# Side-chain replacements in a minibinder against a GCN5-related N-acetyltransferase

## The starting design

The starting design is a 63-residue minibinder that lays three β-strands against a GCN5-related N-acetyltransferase from Desulfovibrionaceae. All structures and binding changes described here are computed, not measured in the laboratory.

Target sequence: MRVREARLDDAGAMVELVRRVESATDWLLPEVEELTMDATAMTRRLGLFLGRENCTVIVAEDGDGGRLTGYLFALGGHLRGIAHAARINGLGVLPEARRRGVGLGMLRRLDAWAEERMLHRLELRLMAPNEAAHALYLRAGYLDEGLERHAYLVRGRYVDAMMMGKLLDGEEPQR

Starting design: SMIVNLFMMKDGIDYFFEIRVSKVNGKLKGTVLRSISSDQKPVSPEVIKEAEERAAKLTAPYF

Here is the predicted structure of the unmutated complex.
Amino acid sequence: MRVREARLDDAGAMVELVRRVESATDWLLPEVEELTMDATAMTRRLGLFLGRENCTVIVAEDGDGGRLTGYLFALGGHLRGIAHAARINGLGVLPEARRRGVGLGMLRRLDAWAEERMLHRLELRLMAPNEAAHALYLRAGYLDEGLERHAYLVRGRYVDAMMMGKLLDGEEPQR
Amino acid sequence: SMIVNLFMMKDGIDYFFEIRVSKVNGKLKGTVLRSISSDQKPVSPEVIKEAEERAAKLTAPYF
Repeated sequence: MRVREARLDDAGAMVELVRRVESATDWLLPEVEELTMDATAMTRRLGLFLGRENCTVIVAEDGDGGRLTGYLFALGGHLRGIAHAARINGLGVLPEARRRGVGLGMLRRLDAWAEERMLHRLELRLMAPNEAAHALYLRAGYLDEGLERHAYLVRGRYVDAMMMGKLLDGEEPQR
Repeated sequence: SMIVNLFMMKDGIDYFFEIRVSKVNGKLKGTVLRSISSDQKPVSPEVIKEAEERAAKLTAPYF
């Protein structure tokens, strides 16, 4: 397994990867996300994220040049008051790769990236019943920070959101 | 409330938004939480408003 920052030429493989992850999980709202799911849109989305110092896209692959098995999008704050933090905007792992440390590997790569950028915080929201994702983030050093009740409507049922965050060692804010 | 991702292109500029959509006084309201643009400039209020309205419209079936 190799974990790296994505490149623009990953776009086609990433479209297929995201589609496979979405078809294999109960915890996404795919109808809204289809707005970005062709290779042209993915190339532009990758360009947006990779073009900013406080954003990144991380992928996992089966060895050097192998199939992509996981992705992670991180979106930094666009305002000065929130620029010290990045939000995990999407994380997915193929079912057959989930027990091989792919998710944790990508989160550790994100930590290294965040430290290089001198960020102080990483954060996310997940659907609360997604116990596997919750356990993954806990292992990666994230803590529960709150429950947002009835945050989602999924097939006629309300689902809570769990908010999680991780504080990082970084340069202290100046007075 | 729901958080949705929205990709837009307007006047040759690509945008990516993270938008919270909630029901306020019986109406759906979008609020941009994070944004990035290909020109790396602050996103104009007009583009923000368009993105918020589009997200509210797209999510209406889920409310």

Binder Phe16 and Ile36 together cover a hydrophobic patch formed by target Leu48, Phe49 and Leu75. Binder Asp14 and Glu18 form salt bridges with target Arg44 and Arg87, respectively, and binder Asn5 and Glu18 hydrogen-bond to target Asn89. Near the ends of the chain, binder Ser1 reaches target Glu148 and binder Tyr62 reaches target Glu31.

Each trial applies replacements chosen by a script to the best design so far, called the reference.

## Trial 1: R20Q

Binder Arg20, in the second strand, forms a salt bridge with target Glu148 but lies near the like charge of target Arg125. Predicted binding after R20Q is about the same. Gln20 only grazes target Glu148, so the lost attraction and the relieved repulsion may cancel. The replacement is not kept.

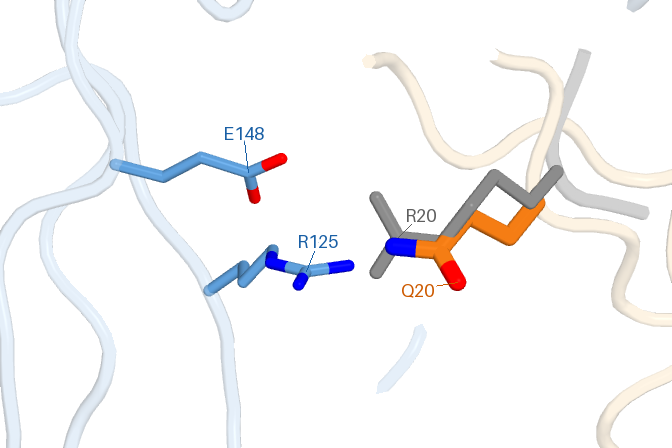
R20Q beside target Arg125 and Glu148, with the old side chain in gray, the new one in orange and target residues in blue. Each close-up shows one of several predicted models, with close polar atoms joined by dashes; the text follows the consensus of the predictions, so the two can differ.

## Trial 2: R34H

Binder Arg34, in the third strand, pairs with target Glu123 and rests against target Leu75 and the similarly charged Arg87. The modelled interaction between the target and the R34H variant is essentially unaffected. His34 touches target Leu75 and His78 and hydrogen-bonds to the backbone of target Gly76, which may offset the salt bridge and the other contacts lost. The reference stands.

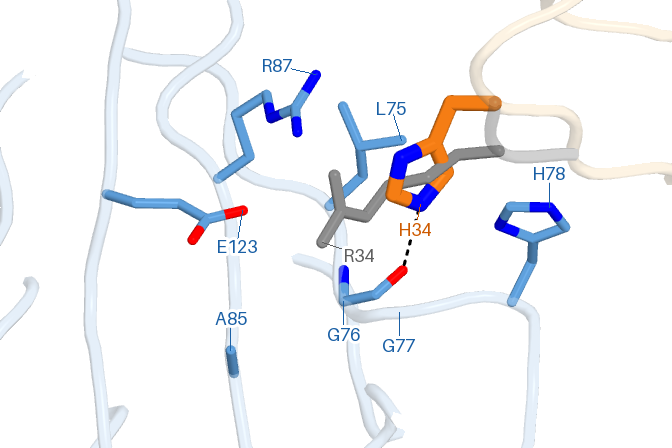
R34H with target Leu75, Gly76, His78, Arg87 and Glu123.

## Trial 3: N5H/E18L/Y62H

Binder Asn5 and Glu18, on the first and second strands, hydrogen-bond to target Asn89. Glu18 also pairs with target Arg87, and binder Tyr62 bonds to target Glu31. Judged against the reference, the variant's predicted hold on the target is looser, and it is discarded. No reliable pose emerges. Placing leucine where a carboxylate meets two polar partners is a plausible cause, but the replacements cannot be separated.

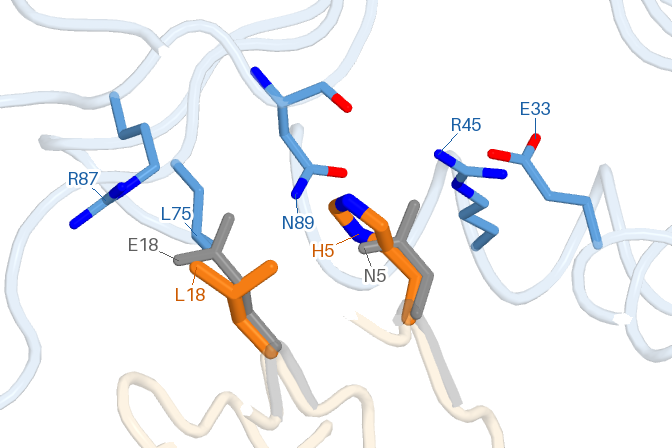
N5H and E18L, laid onto the reference pose, near target Arg87 and Asn89.

## Trial 4: Y15V/S38L/Y62H

Binder Tyr15, in the second strand, and Ser38, in a loop, both brush target Leu48, while binder Tyr62 rests on and bonds to target Glu31. When Y15V/S38L/Y62H is introduced, predicted binding is weakened. The variant cannot be placed with confidence and is dropped. Y62H also appears in trial 3, which casts suspicion on the shorter histidine without isolating its effect.

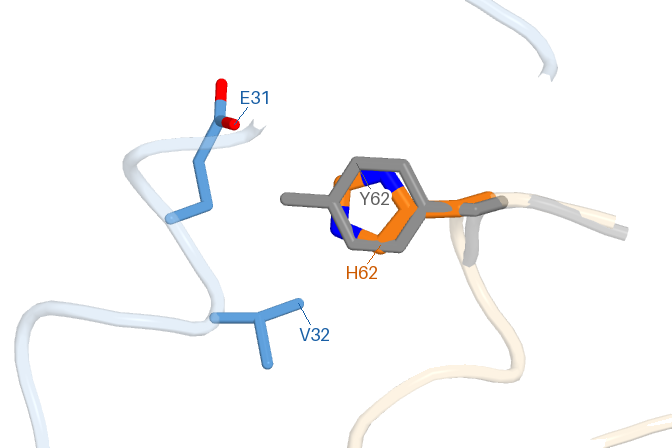
Y62H, laid onto the reference pose, near target Glu31 and Val32.

## Trial 5: R34T

Threonine replaces binder Arg34, which contacts target Leu75, Arg87 and Glu123. Computed binding after R34T is about the same, and the reference is retained. Thr34 keeps only the contact with target Leu75, while binder Arg54 gains a salt bridge to target Glu33. The arginine's attractive and repulsive contacts may roughly balance in this design.

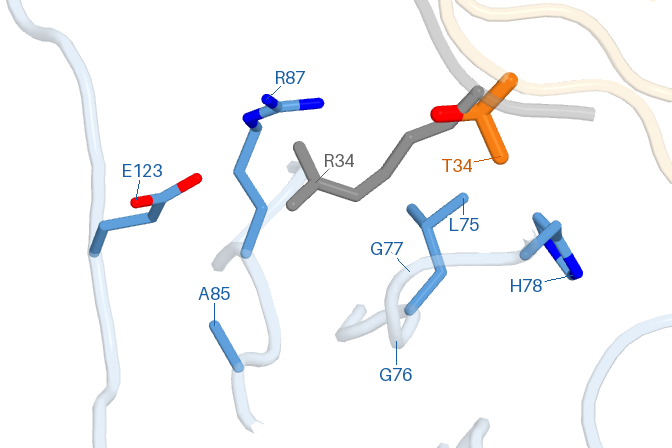
R34T with target Leu75, Arg87 and Glu123.

## Trial 6: I36Y

Binder Ile36, in the third strand, nestles among target Leu48, Phe49, Arg52 and Leu75. The predicted interaction between the target and the I36Y variant suffers, and the replacement is rejected. There is no dependable pose to inspect, but a long aromatic side chain with a polar tip probably fits poorly in a site that accommodates compact isoleucine.

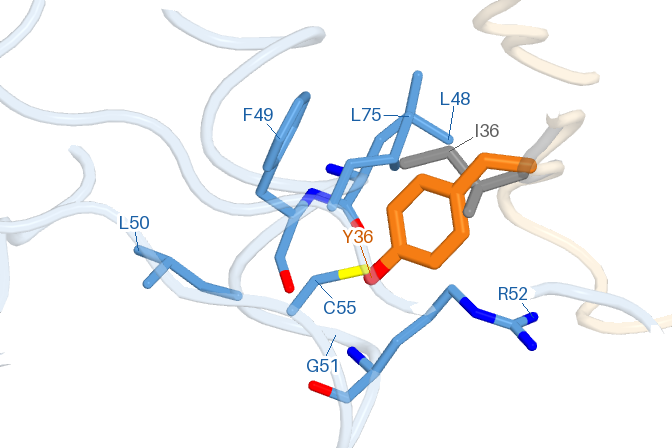
I36Y, laid onto the reference pose, among target Leu48, Phe49, Arg52 and Leu75.

## Trial 7: F16D/E18D/R20L

Along the second strand, binder Phe16 contacts target Arg45, Phe49, Leu75 and Asn89, while binder Glu18 and Arg20 pair with target Arg87 and Glu148. Compared with the reference, this variant has a looser modelled hold and is not kept. Its placement is uncertain. Asp16 would bring a charge to the hydrophobic patch, and Asp18 may be too short to reach the glutamate's partners.

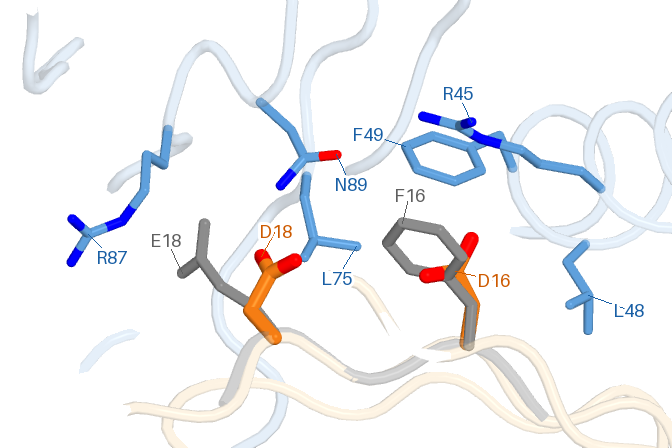
F16D and E18D, laid onto the reference pose, near target Phe49, Leu75, Arg87 and Asn89.

## Trial 8: I3L/I36V/Q40F

Binder Ile3, in the first strand, leans on target Arg125, binder Ile36 sits in the hydrophobic patch, and binder Gln40 bonds from a loop to the backbone of target Gly51. When I3L/I36V/Q40F is introduced, computed binding is weakened, and the reference stays. No trustworthy pose results. Valine may underfill the patch, and a phenylalanine side chain cannot supply the glutamine's hydrogen bond.

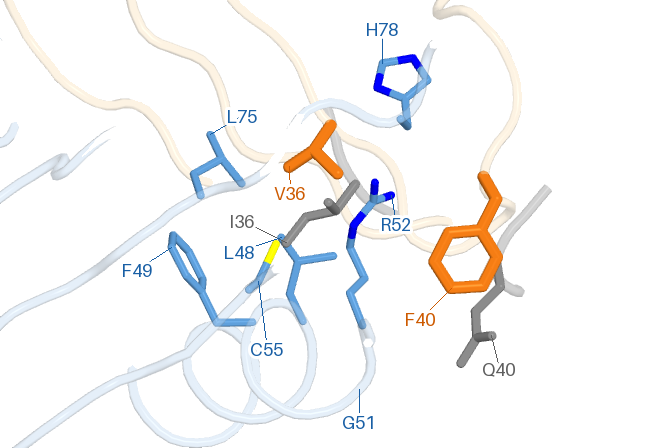
I36V and Q40F with target Leu48, Phe49, Gly51, Arg52 and Leu75.

## Trial 9: N5P/F16L/R34W

Binder Asn5 bonds to target Asn89, binder Phe16 covers target Phe49 and Leu75, and binder Arg34 pairs with target Glu123. Binding after N5P/F16L/R34W is predicted to be weaker, and the variant is set aside. Its contacts cannot be assigned reliably. Proline lacks a backbone amide hydrogen and may disrupt the first strand, although bulky tryptophan or the smaller leucine could contribute.

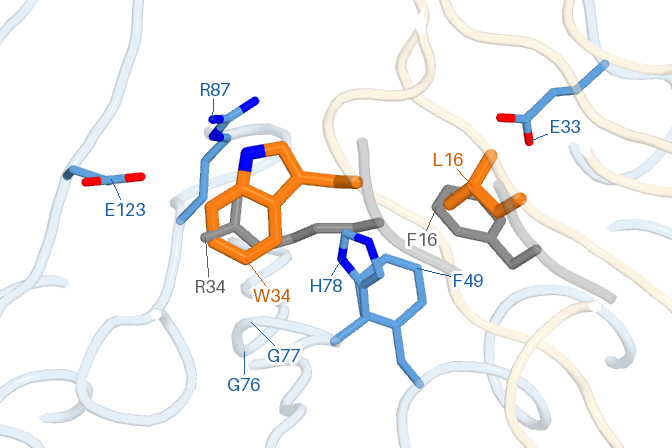
R34W and F16L with target Phe49, His78, Arg87 and Glu123.

## Trial 10: F16L/S35A/P61K

Binder Phe16 spans the hydrophobic patch, binder Ser35 skims target His78 from the third strand, and binder Pro61, in a loop, has no steady partner. The computed interaction with the F16L/S35A/P61K variant is largely unaffected, so the reference stands. Leu16 retains only target Phe49, whereas Ala35 rests on target His78 and bonds to it through the binder backbone. Position 16 apparently can do without a ring, although the new contacts may mask a cost.

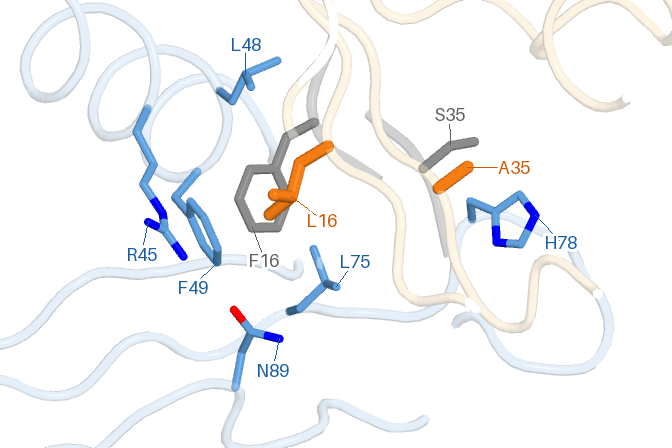
F16L and S35A with target Phe49, Leu75, His78 and Asn89.

## Trial 11: L33S

Binder Leu33, in the third strand, makes glancing contact with target His78 and Ile82. Judged against the reference, the L33S variant's predicted hold is neither firmer nor looser, and it is not adopted. Ser33 lightly touches the same residues and target Arg87, suggesting a peripheral position where hydrophobic bulk adds little.

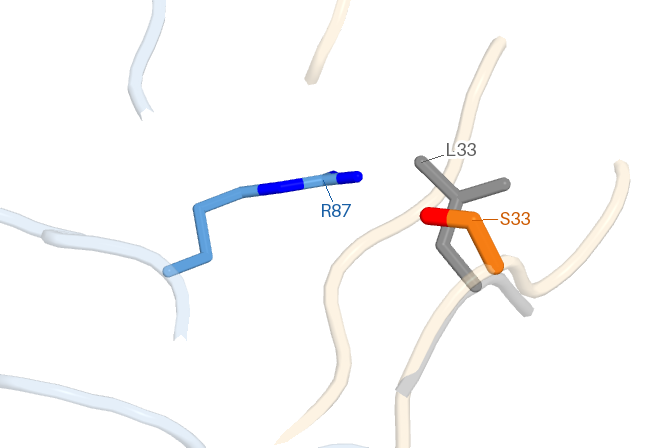
L33S beside target Arg87.

## Trial 12: D14N/F16S/I36V

Binder Asp14, in the second strand, pairs with target Arg44, while binder Phe16 and Ile36 share target Phe49 and Leu75. When D14N/F16S/I36V is introduced, modelled binding is weakened. The variant has no well-defined pose and is discarded. Removing a charge while shrinking both hydrophobic side chains probably strips too much from the center of the interface.

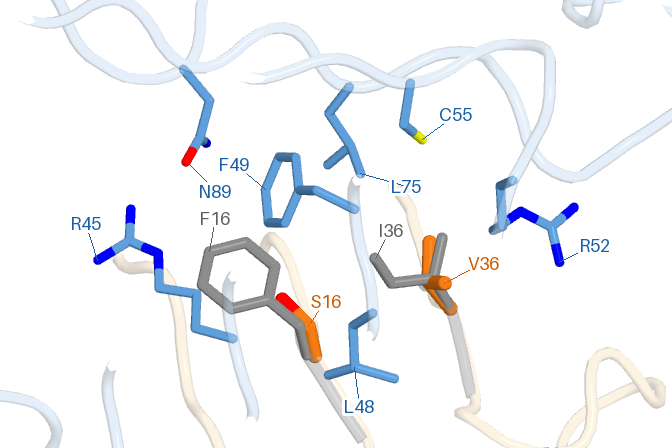
I36V and F16S, laid onto the reference pose, near target Leu48, Phe49 and Leu75.

## Trial 13: L58M

Binder Leu58, in the helix, makes no lasting contact with the target. Predicted binding after L58M is about the same, and the reference is unchanged. Met58 just reaches target Glu34, and binder Val4 loses contact with target Val32. Exchanging similar hydrophobic residues at this edge seems to matter little.

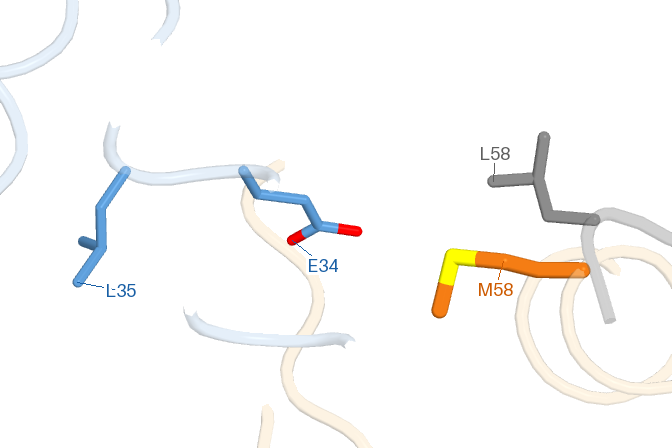
L58M near target Glu34 and Leu35.

## Trial 14: L6I

Binder Leu6, in the first strand, has no steady partner on the target. The predicted interaction between the target and the L6I variant benefits, and this variant becomes the reference. Ile6 also lacks a steady partner, but the backbone of binder Ser1 gains hydrogen bonds to target Arg125 and Glu148, and binder Glu18 now touches target Leu75. The effect seems indirect: β-branched isoleucine favors strand geometry and may help position the sheet.

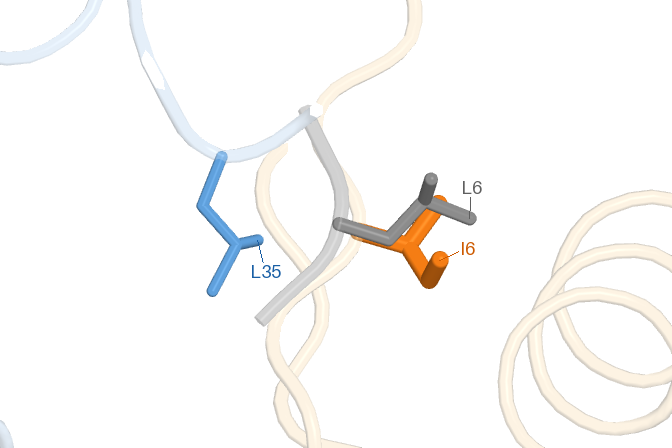
L6I near target Leu35.

## Trial 15: I3L/F7L/M9E

In the first strand, binder Ile3 touches target Arg125, binder Phe7 touches target Arg44 and Leu48, and binder Met9 touches target Arg44. Judged against the reference, the variant's predicted hold is far firmer, and it becomes the new reference. Leu3 stays on target Arg125, Leu7 settles against target Ala41, and Glu9 only brushes target Arg44, without a salt bridge. Leucine may fit this target helix better than phenylalanine, and a negative charge may suit its arginines. The contacts do not explain so large a gain, however, and no single replacement can be credited.

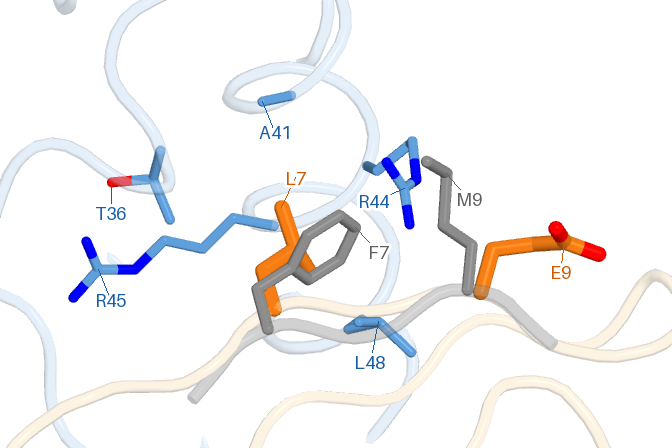
F7L and M9E with target Ala41, Arg44, Arg45 and Leu48.

## Trial 16: E18A/R34K/L58H

Binder Glu18 engages target Leu75, Arg87 and Asn89, binder Arg34 pairs with target Glu123, and binder Leu58 now rests on target Val32. When E18A/R34K/L58H is introduced, predicted binding is greatly weakened, and the variant is rejected. It cannot be positioned reliably. Alanine can make neither of the glutamate's polar interactions, a likely cost, though the other replacements may share responsibility.

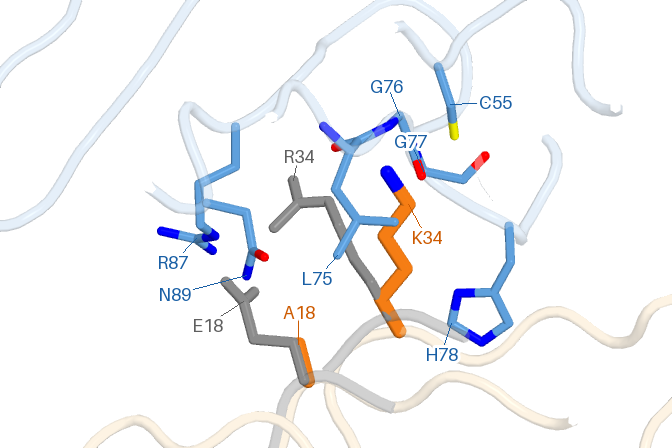
R34K and E18A, laid onto the reference pose, near target Leu75, Arg87 and Asn89.

## Trial 17: R34M

Binder Arg34 lies along target Leu75, Gly77 and Arg87 and bridges to target Glu123. Computed binding after R34M is far weaker, so arginine stays. Met34 preserves the packing but not the salt bridge, and the contacts gained in trial 14 disappear. Since histidine and threonine are tolerated in the starting design, the salt bridge alone is an incomplete explanation. The site may prefer a polar residue, or the present reference may depend more on arginine.

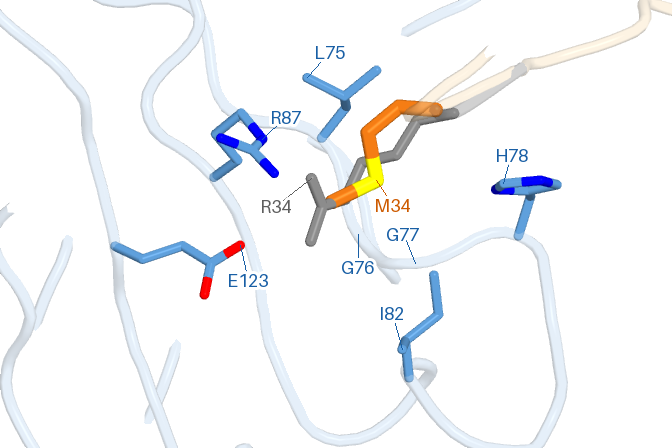
R34M with target Leu75, Gly76, Gly77, Arg87 and Glu123.

## Trial 18: S1K/E9D/L58H

Binder Ser1 hydrogen-bonds to target Arg125, Glu148 and Ala151, largely through its backbone. Binder Glu9 grazes target Arg44, and binder Leu58 touches target Val32. The modelled interaction with the S1K/E9D/L58H variant suffers severely, and it is not kept. Lys1 and Asp9 form salt bridges with target Glu148 and Arg44, but the terminal hydrogen bonds vanish and His58 has no steady contact. The new ion pairs apparently fail to make up for these losses.

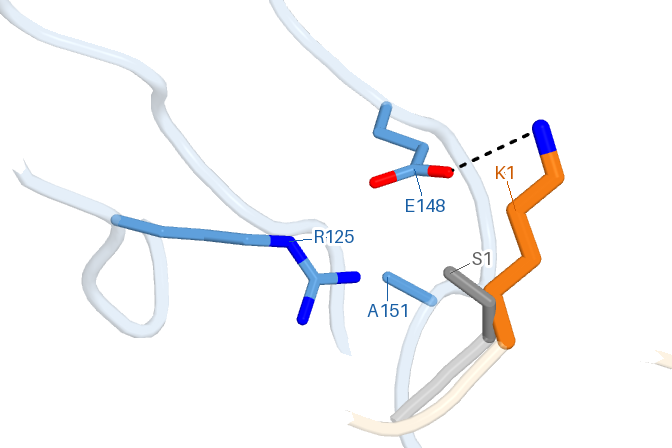
S1K with target Arg125, Glu148 and Ala151.

## Trial 19: S35D

In the reference, the backbone of binder Ser35 hydrogen-bonds to target Arg52. The S35D variant's predicted hold is far looser, and serine is retained. Asp35 instead rests on and hydrogen-bonds to target His78. Alanine also engages that histidine in trial 10 without a net penalty, so the cost may come from the added charge or the lost bond to target Arg52.

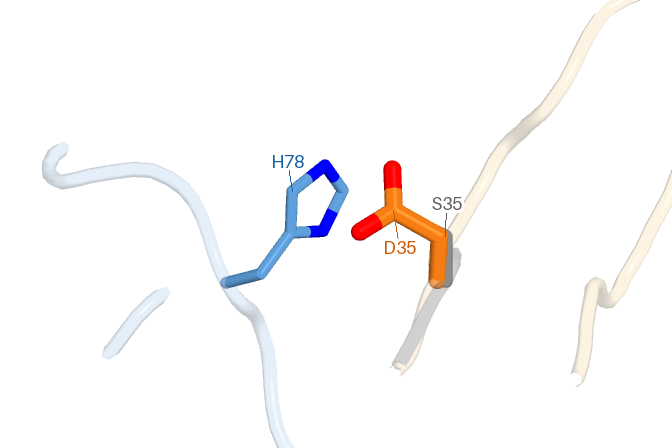
S35D beside target His78.

## The final design: I3L/L6I/F7L/M9E

The best design is the one from trial 15, which is predicted to bind far better than the starting design and has a confidently modelled interface.

Final design: SMLVNILMEKDGIDYFFEIRVSKVNGKLKGTVLRSISSDQKPVSPEVIKEAEERAAKLTAPYF

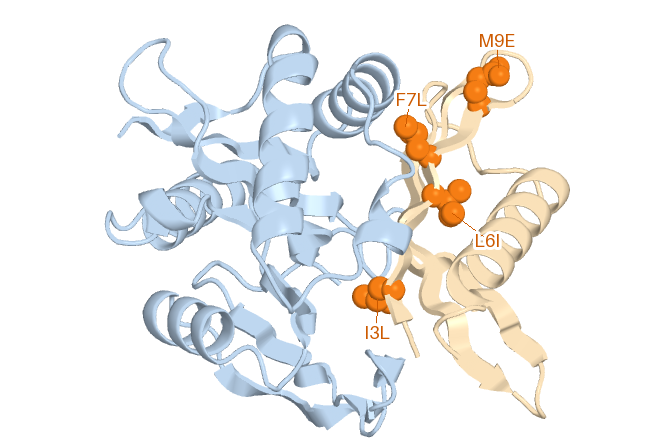
The final complex, with the target in pale blue, the binder in pale orange and the I3L/L6I/F7L/M9E side chains as orange spheres.

## What this target wants from a binder

The predictions favor hydrophobic cover for target Leu48, Phe49 and Leu75, supplied by binder Phe16 and Ile36. Tyrosine at position 36 is disfavored on its own. Valine there, and aspartate or serine at position 16, occur only in combinations predicted to bind more weakly, whereas leucine at 16 is tolerated in one combination.

Around this patch, the favored design pairs binder Asp14 with target Arg44, binder Glu18 with target Arg87 and Asn89, and binder Asn5 with target Asn89, although none of these is tested alone. In that design, binder Arg34 is strongly preferred to methionine and binder Ser35 to aspartate.

Along the binder's first strand, the predictions favor isoleucine at position 6 and the combination of Leu3, Leu7 and Glu9, with Ser1 hydrogen-bonded to target Arg125, Glu148 and Ala151. They argue against trading that terminal network, together with the contact between binder Leu58 and target Val32, for additional salt bridges.